Biochemist: The target is an HPt domain-containing protein from Pirellulales, possibly just one domain of it, and the binder is a nanobody.

Target sequence: MTTTQFDALAKVINVDDLMSRCMGNLDFVERILTIFQSRCEADVVELEEAIQCADLPRVQRIAHRLKGACANAGATNLSQRANELWSAANKEFTDLLAARFVQFRQEWNDCTAILTNDASQSSLPAMAATP

Starting nanobody: QVQLQESGGGLVQAGGSLRLSCAASGRTSGIGTMAWFRQTPGKEREFVAAINLGRGSTLYADSVKGRLTISRGNAKNTVSLQMNVLKPDDTAVYYCAAGSLSRFYFEWYWGQGTQVTVSS

In silico complex, binder last:
Amino acid sequence: MTTTQFDALAKVINVDDLMSRCMGNLDFVERILTIFQSRCEADVVELEEAIQCADLPRVQRIAHRLKGACANAGATNLSQRANELWSAANKEFTDLLAARFVQFRQEWNDCTAILTNDASQSSLPAMAATP
Amino acid sequence: QVQLQESGGGLVQAGGSLRLSCAASGRTSGIGTMAWFRQTPGKEREFVAAINLGRGSTLYADSVKGRLTISRGNAKNTVSLQMNVLKPDDTAVYYCAAGSLSRFYFEWYWGQGTQVTVSS
């Protein structure tokens, strides 16, 4: 991980917190972020599917897992969004759950673009196949 | 099929206000959520605001909190977006969206969009 990449990460990750918890060990920081990205990528895909299928118990389990993974990585805004998704899934499905996922997905895409140094473009929320 | 019709877009000077409206028609029985998104050329559509039509609870993007307000309109399946203290950065095509849940599948339906232009 370069110094420039680390500075960009500070915009989406609480890098001071992560560095403090890792006792200043940059190798541990990089390993945590690698695991974070790898594990959460699959969870985000699964979460989208669960919301599309109105599978609220599955939404609850995945959102709770994402909340913890994001917190461990220092992605505090993402962890808060995952907590909001978890809380919303305990209510009526139509109570803004899909809109909250769109918000989470946008922030996730911003974070992963920085982690991979990737300018990839995301489409409309996957729950909308058109336009 | 659900059809969405936006209205109220236009040109306004910075600091000004606009009110957008959107009405859903057609097979609306599964619609529980309506939302606004916006898009500038070369970028993805950005979430702006959403409202649950039954409970009235709302969700806003951080970039618009305190300036934009989504509310239910007077007619059934109608929403408005009050846009205050507009900035040139708010210039975009604003899309209305309706979240519909069928027996097994949730999806968004989209309007054609209305242009909002904020000049400095």
């Amino acid at each position: 991980m370069t110094t420039t990449q680390f500075d960009a990460l500070a915009k989406v990750i609480n890098v001071d917190d992560l560095m403090s918890r890792c006792m200043g060990n940059l190798d541990f920081v990089e390993r945590i972020l690698t695991i974070f990205q790898s594990r959460c990528e699959a969870d985000v895909v699964e979460l989208e599917e669960a919301i599309q299928c109105a599978d609220l118990p599955r939404v609850q389990r995945i959102a709770h897992r994402l909340k913890g993974a994001c917190a461990n990585a220092g992605a505090t805004n993402l962890s808060q969004r995952a907590n909001e998704l978890w809380s919303a899934a305990n209510k009526e499905f139509t109570d803004l759950l899909a809109a909250r996922f769109v918000q989470f997905r946008q922030e996730w895409n911003d974070c992963t673009a920085i982690l991979t140094n990737d300018a990839s473009q995301s489409s409309l929320p996957a729950m909308a196949a058109t336009p | 099929q659900v059809q969405l019709q936006e209205s109220g877009g236009g040109l306004v000077q910075a600091g000004g206000s606009l009110r957008l409206s959107c009405a859903a028609s057609g097979r609306t029985s599964g619609i529980g959520t309506m939302a606004w998104f916006r898009q500038t050329p070369g970028k993805e559509r950005e979430f702006v605001a959403a409202i649950n039509l039954g409970r009235g609870s709302t969700l806003y993007a951080d970039s618009v909190k305190g300036r934009l307000t989504i509310s239910r309109g007077n007619a059934k399946n109608t929403v408005s977006l009050q846009m205050n203290v507009l900035k040139p950065d708010d210039t975009a095509v604003y899309y209305c969206a309706a979240g519909s849940l069928s027996r097994f599948y949730f999806e968004w339906y989209w309007g054609q969009g209305t242009q909002v232009t904020v000049s400095s």

How does this design sit on the target?

Structural biologist: Every structure and outcome here is a prediction, untested by experiment. Numbering runs sequentially along each chain, not by an antibody scheme. In the binder's CDR2, Asn52 and Ser57 meet target Asp95, while Leu59 rests on target Ala99 and Arg100. In CDR3, Tyr105 lies against target Gln52, Phe106 makes a backbone hydrogen bond with that glutamine, and Phe106 and Trp108 cover target Ala98. Framework residues Phe37, Phe47 and Tyr60 contact target Val102, Ala99 and Gln103 respectively, and binder Asp62 forms a salt bridge with target Arg81.

Biochemist: What do the binder mutations Y105F and F106P do together?

Structural biologist: Predicted affinity falls sharply, and the variant has no reliable placement. Both original rings belong to the patch against target Gln52 and Ala98. Proline removes a ring and a backbone NH, which could disrupt that patch, but its effect can't be separated from losing the tyrosine hydroxyl.

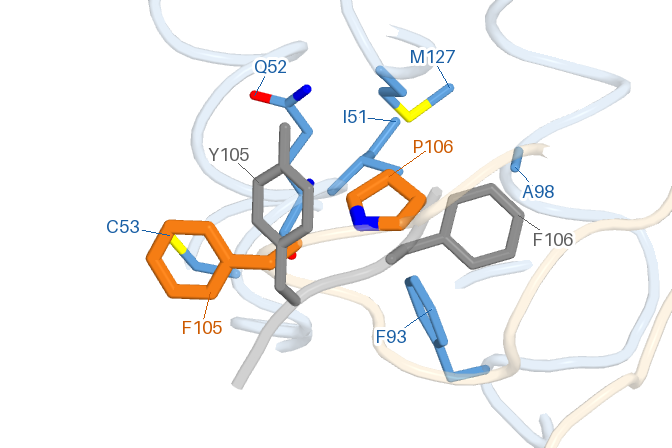
Y105F and F106P overlaid on the earlier pose near target Gln52 and Ala98, with old side chains gray, new ones orange and target residues blue. Only one of the repeated predictions is pictured each time, with dashes for its possible hydrogen bonds; the text follows the consensus of the predictions, so the two can differ.

Biochemist: What about G54R with F104W?

Structural biologist: That variant is a far poorer predicted binder than the start. Binder Gly54 has no steady contact and Phe104 only grazes target Gln52 and Cys53, yet enlarging both leaves no convincing pose. Those sparse contacts don't explain the loss.

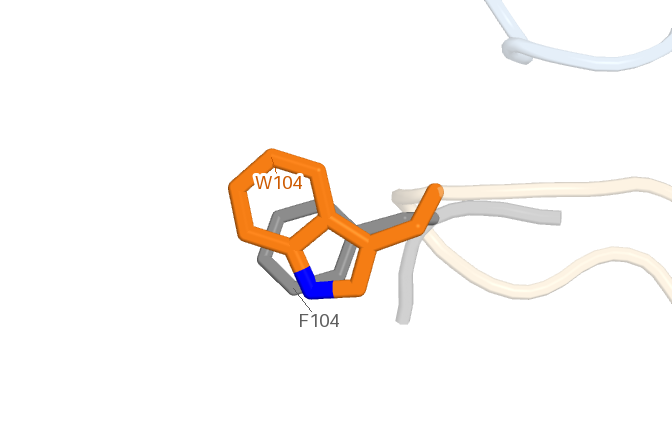
F104W overlaid on the earlier pose, with no target residue close enough to draw.

Biochemist: And Y105N with W108A?

Structural biologist: The pair is expected to hurt badly. It strips away the rings lying against target Gln52 and Ala98, and the binder no longer settles into a clear position. Lost aromatic packing is a plausible cause, though neither mutation is isolated.

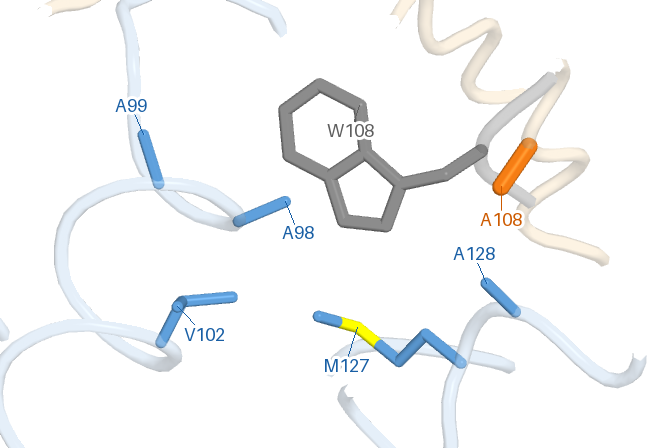
W108A overlaid on the earlier pose beside target Ala98, Ala99 and Val102.

Biochemist: How does R55E fare in CDR2?

Structural biologist: Predicted affinity rises, making this the best design so far. Binder Arg55 only brushes target Glu92 and Asp95, and the glutamate has no steady partner. The contacts don't account for the gain, since charge alone would favor arginine near those acids.

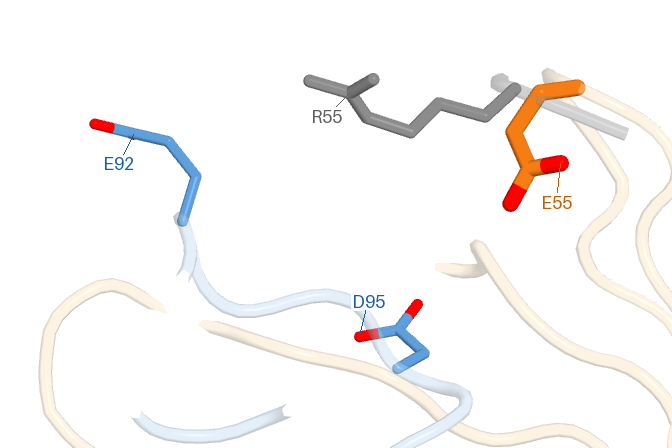
R55E near target Glu92 and Asp95.

Biochemist: Keeping Glu55, what does T33D do?

Structural biologist: It makes a much poorer predicted binder. Thr33, in CDR1, nestles against target Asp95 and makes backbone-mediated hydrogen bonds with it and target Leu96. With aspartate there is no dependable pose, perhaps because its charge repels Asp95.

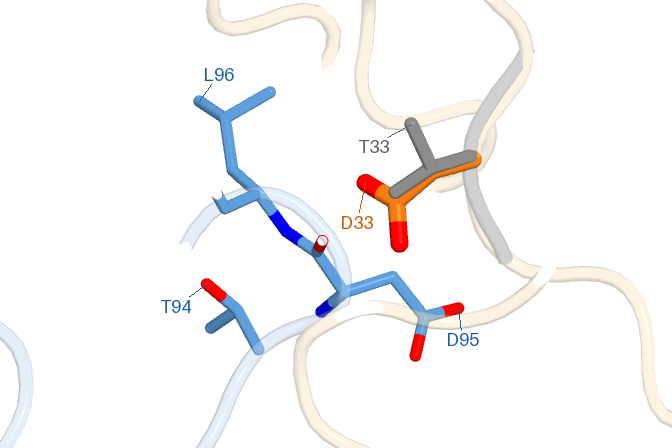
T33D overlaid on the earlier pose by target Thr94, Asp95 and Leu96.

Biochemist: What happens with G32L and L101V?

Structural biologist: Predicted affinity falls steeply. Binder Gly32 hydrogen-bonds through its backbone to target Asp95, and binder Leu101 leans on target Phe93, but the variant can't be placed with confidence. Crowding at the glycine site or valine's shorter reach could be responsible.

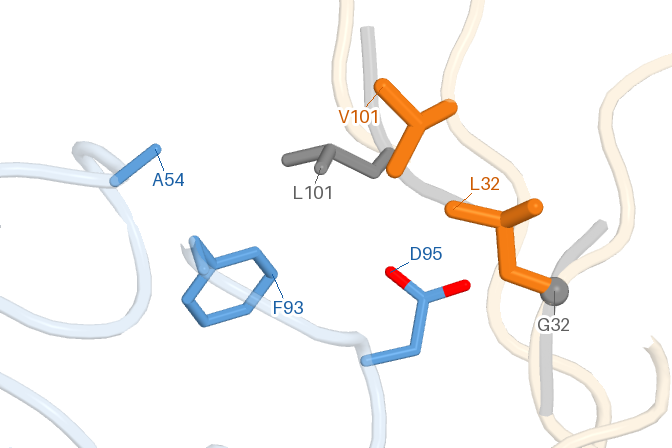
G32L and L101V overlaid on the earlier pose near target Ala54, Phe93 and Asp95.

Biochemist: And L101R alone?

Structural biologist: Predicted affinity is about unchanged, so leucine stays. Arginine gives up the packing against target Phe93 and merely skims target Ala54 and Thr94, suggesting that this leucine contact is dispensable.

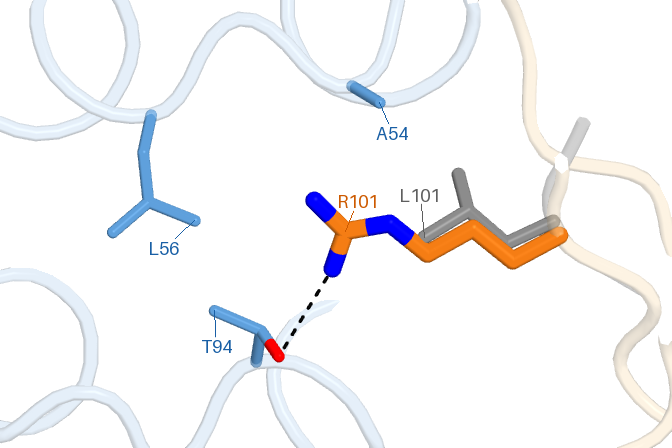
L101R near target Ala54, Leu56 and Thr94, with the old binder overlaid on the new pose.

Biochemist: What about S57D with F104L?

Structural biologist: They are expected to make little difference, and neither is kept. In the best design so far, Ser57 only grazes target Leu96, and aspartate does the same. Binder Leu104, like the phenylalanine, stays at the fringe of target Gln52 and Cys53.

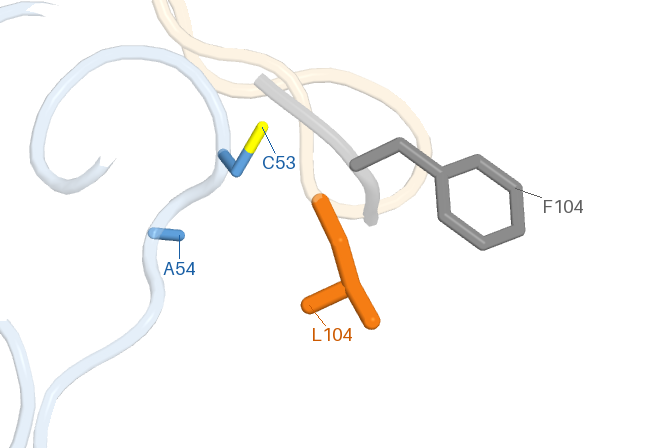
F104L near target Cys53 and Ala54, with the old binder overlaid on the new pose.

Biochemist: How do N52S and Y105K fare?

Structural biologist: This variant is a better predicted binder, and both mutations carry forward. Binder Asn52 by now only brushes target Thr94 and Leu96, whereas serine fits against target Asp95 and hydrogen-bonds to it. Binder Thr33 also gains a bond to that aspartate's backbone. Meanwhile, Lys105 loses most of the tyrosine's contact with target Gln52, and binder Leu101 leaves target Phe93. The smaller serine may let Asp95 sit closer, but the gain belongs to the pair.

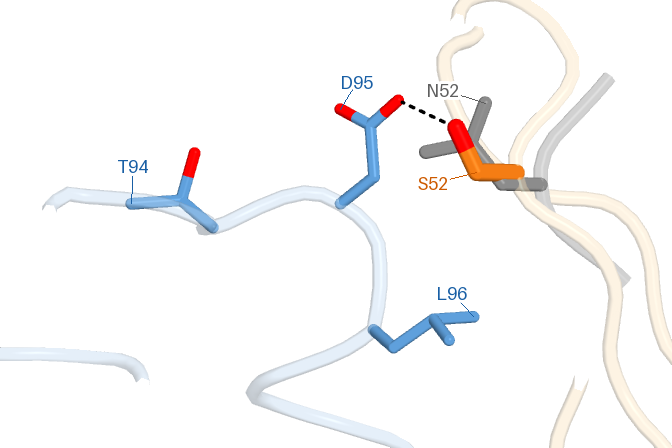
N52S beside target Thr94, Asp95 and Leu96.

Biochemist: From there, what do S57K and K105Y do?

Structural biologist: They are expected to hurt. Binder Lys57 lies more fully against target Leu96 than serine does, but brings positive charge near target Arg100. The restored tyrosine makes only glancing contact around target Gln52, much like the lysine. Although binder Thr33 gains packing with target Asp95, repulsion from Arg100 may outweigh the added contacts.

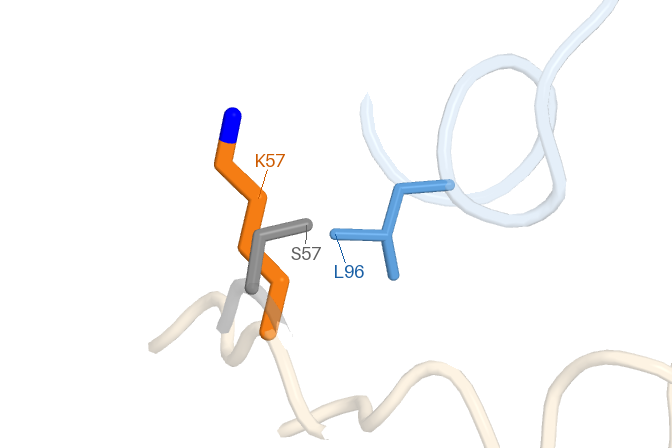
S57K next to target Leu96.

Biochemist: What about G54R with S57E?

Structural biologist: Predicted affinity rises, and this becomes the best design so far. Where binder Gly54 hardly reaches target Asp95, arginine forms a salt bridge with it and lies against target Phe93. Binder Glu57 turns serine's light touch on target Leu96 into packing and forms salt bridges with target Lys91 and Arg100, perhaps because it reaches farther than the earlier aspartate. Binder Glu55 also settles against Phe93. Matching charges plausibly help at both sites, and the earlier loss with G54R may reflect F104W or the different background.

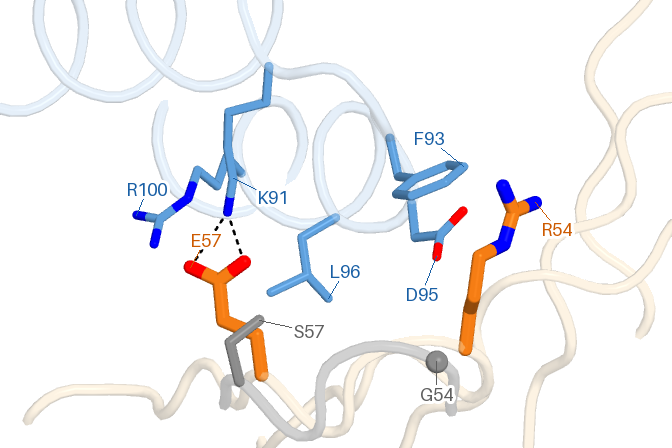
G54R and S57E among target Lys91, Phe93, Asp95, Leu96 and Arg100.

Biochemist: And S52R with L59H on that design?

Structural biologist: The result is a far poorer predicted binder, with no trustworthy pose. Binder Ser52 fits closely against target Asp95 and Leu96, where arginine may be too large. Histidine might also spoil the packing of binder Leu59 with target Ala99 and Arg100. Either or both could be the cause.

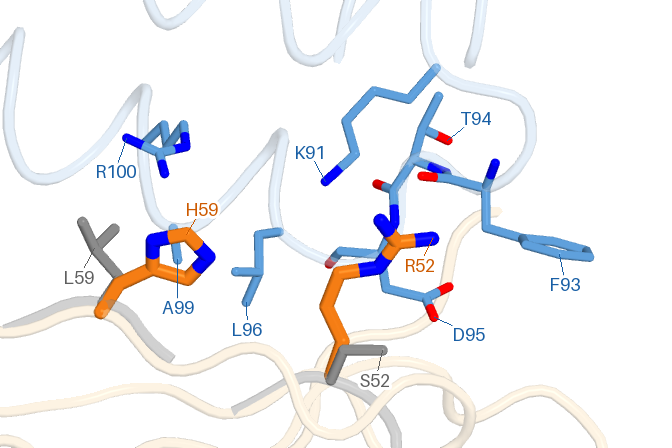
S52R and L59H overlaid on the earlier pose near target Asp95, Leu96, Ala99 and Arg100.

Biochemist: What does I51F do?

Structural biologist: Predicted affinity falls. Both side chains scarcely reach target Leu96, but binder Arg54 loses its packing with target Phe93, and binder Glu57 its salt bridge to target Lys91. The larger ring may act indirectly by shifting CDR2.

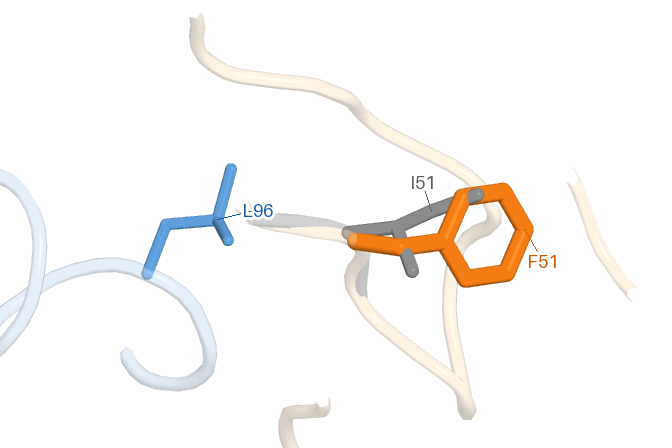
I51F near target Leu96.

Biochemist: How about R54K with L59V?

Structural biologist: That combination is expected to hurt. Lysine keeps the charge but loses arginine's salt bridge to target Asp95 and its contact with target Phe93. Valine stays on target Arg100 while trading target Ala99 for Leu96 and Gln103. Binder Phe47 also gains contact with Gln103, but binder Glu57 loses target Lys91. The lost salt bridges may explain the drop, though neither mutation is isolated.

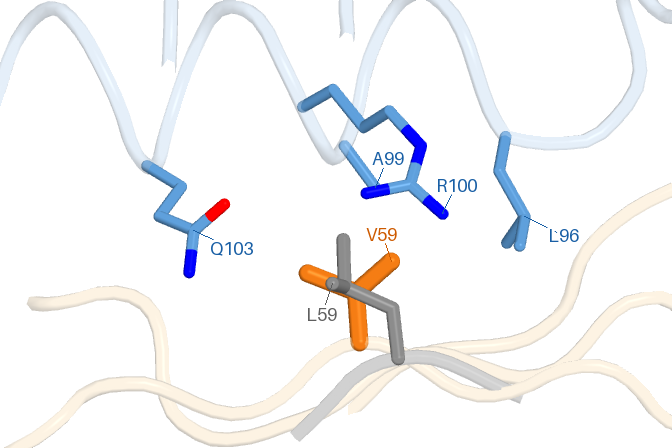
L59V among target Leu96, Ala99, Arg100 and Gln103.

Biochemist: And R54L by itself?

Structural biologist: It gives a poorer predicted binder. Leucine still rests on target Phe93 but cannot pair with target Asp95, which suggests that arginine's salt bridge adds something beyond packing.

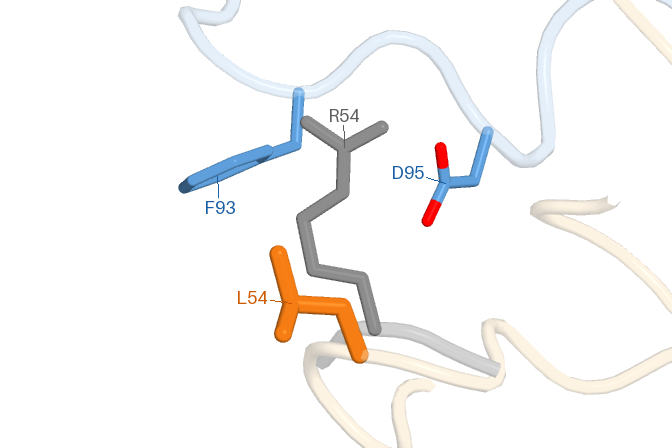
R54L beside target Phe93 and Asp95.

Biochemist: What happens with E57R?

Structural biologist: Predicted affinity falls. The salt bridges to target Lys91 and Arg100 disappear, and arginine only skims target Leu96. As with the earlier lysine, a positive charge seems ill suited to this basic patch.

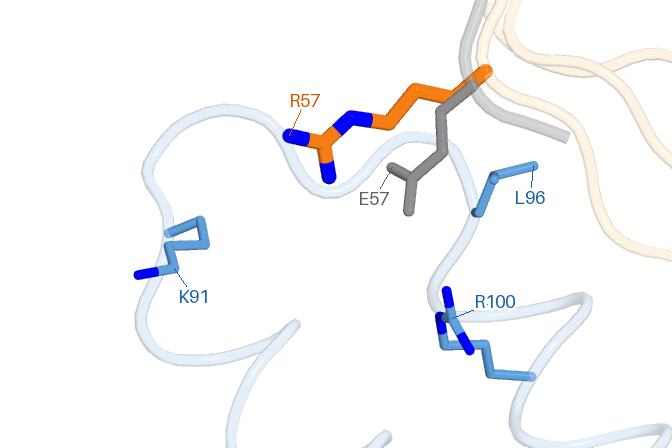
E57R near target Lys91, Leu96 and Arg100.

Biochemist: Which design is best overall?

Structural biologist: The one carrying N52S, G54R, R55E, S57E and Y105K. It is a far better predicted binder than the start, with a confidently modelled interface.

Its sequence: QVQLQESGGGLVQAGGSLRLSCAASGRTSGIGTMAWFRQTPGKEREFVAAISLREGETLYADSVKGRLTISRGNAKNTVSLQMNVLKPDDTAVYYCAAGSLSRFKFEWYWGQGTQVTVSS

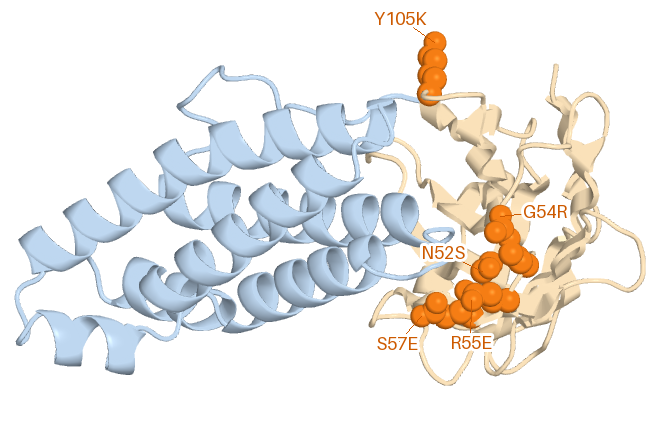
The whole final complex, with the target pale blue, the binder pale orange and side chains that differ from the start as orange spheres.

Biochemist: So what does this target want from a binder?

Structural biologist: The predictions favor a CDR2 that matches the mixed charges from target Lys91 to Arg100. That means a small hydrogen-bonding serine at binder position 52 for target Asp95, arginine at 54 for target Asp95 and Phe93, and glutamate at 57 for target Lys91 and Arg100. Single mutations support the latter two, while the serine's evidence comes from pairs. Glutamate is also favored over arginine at 55, despite ending up near Asp95.

Around that loop, the favored designs keep binder Thr33 by target Asp95, Phe106's backbone paired with target Gln52, and Asp62 paired with target Arg81. The binder's hydrophobic Phe37, Phe47, Leu59, Phe106 and Trp108 cover the target helix around Ala98, Ala99 and Val102, though none is varied alone. Binder positions 101, 104 and 105 tolerate some substitutions.

The predictions disfavor aspartate at binder position 33, phenylalanine at 51, leucine at 54 and positive charge at 57. Less certainly, because the mutations come in pairs, they also argue against added bulk at 32, 52 or 104 and against removing the rings at 106 and 108.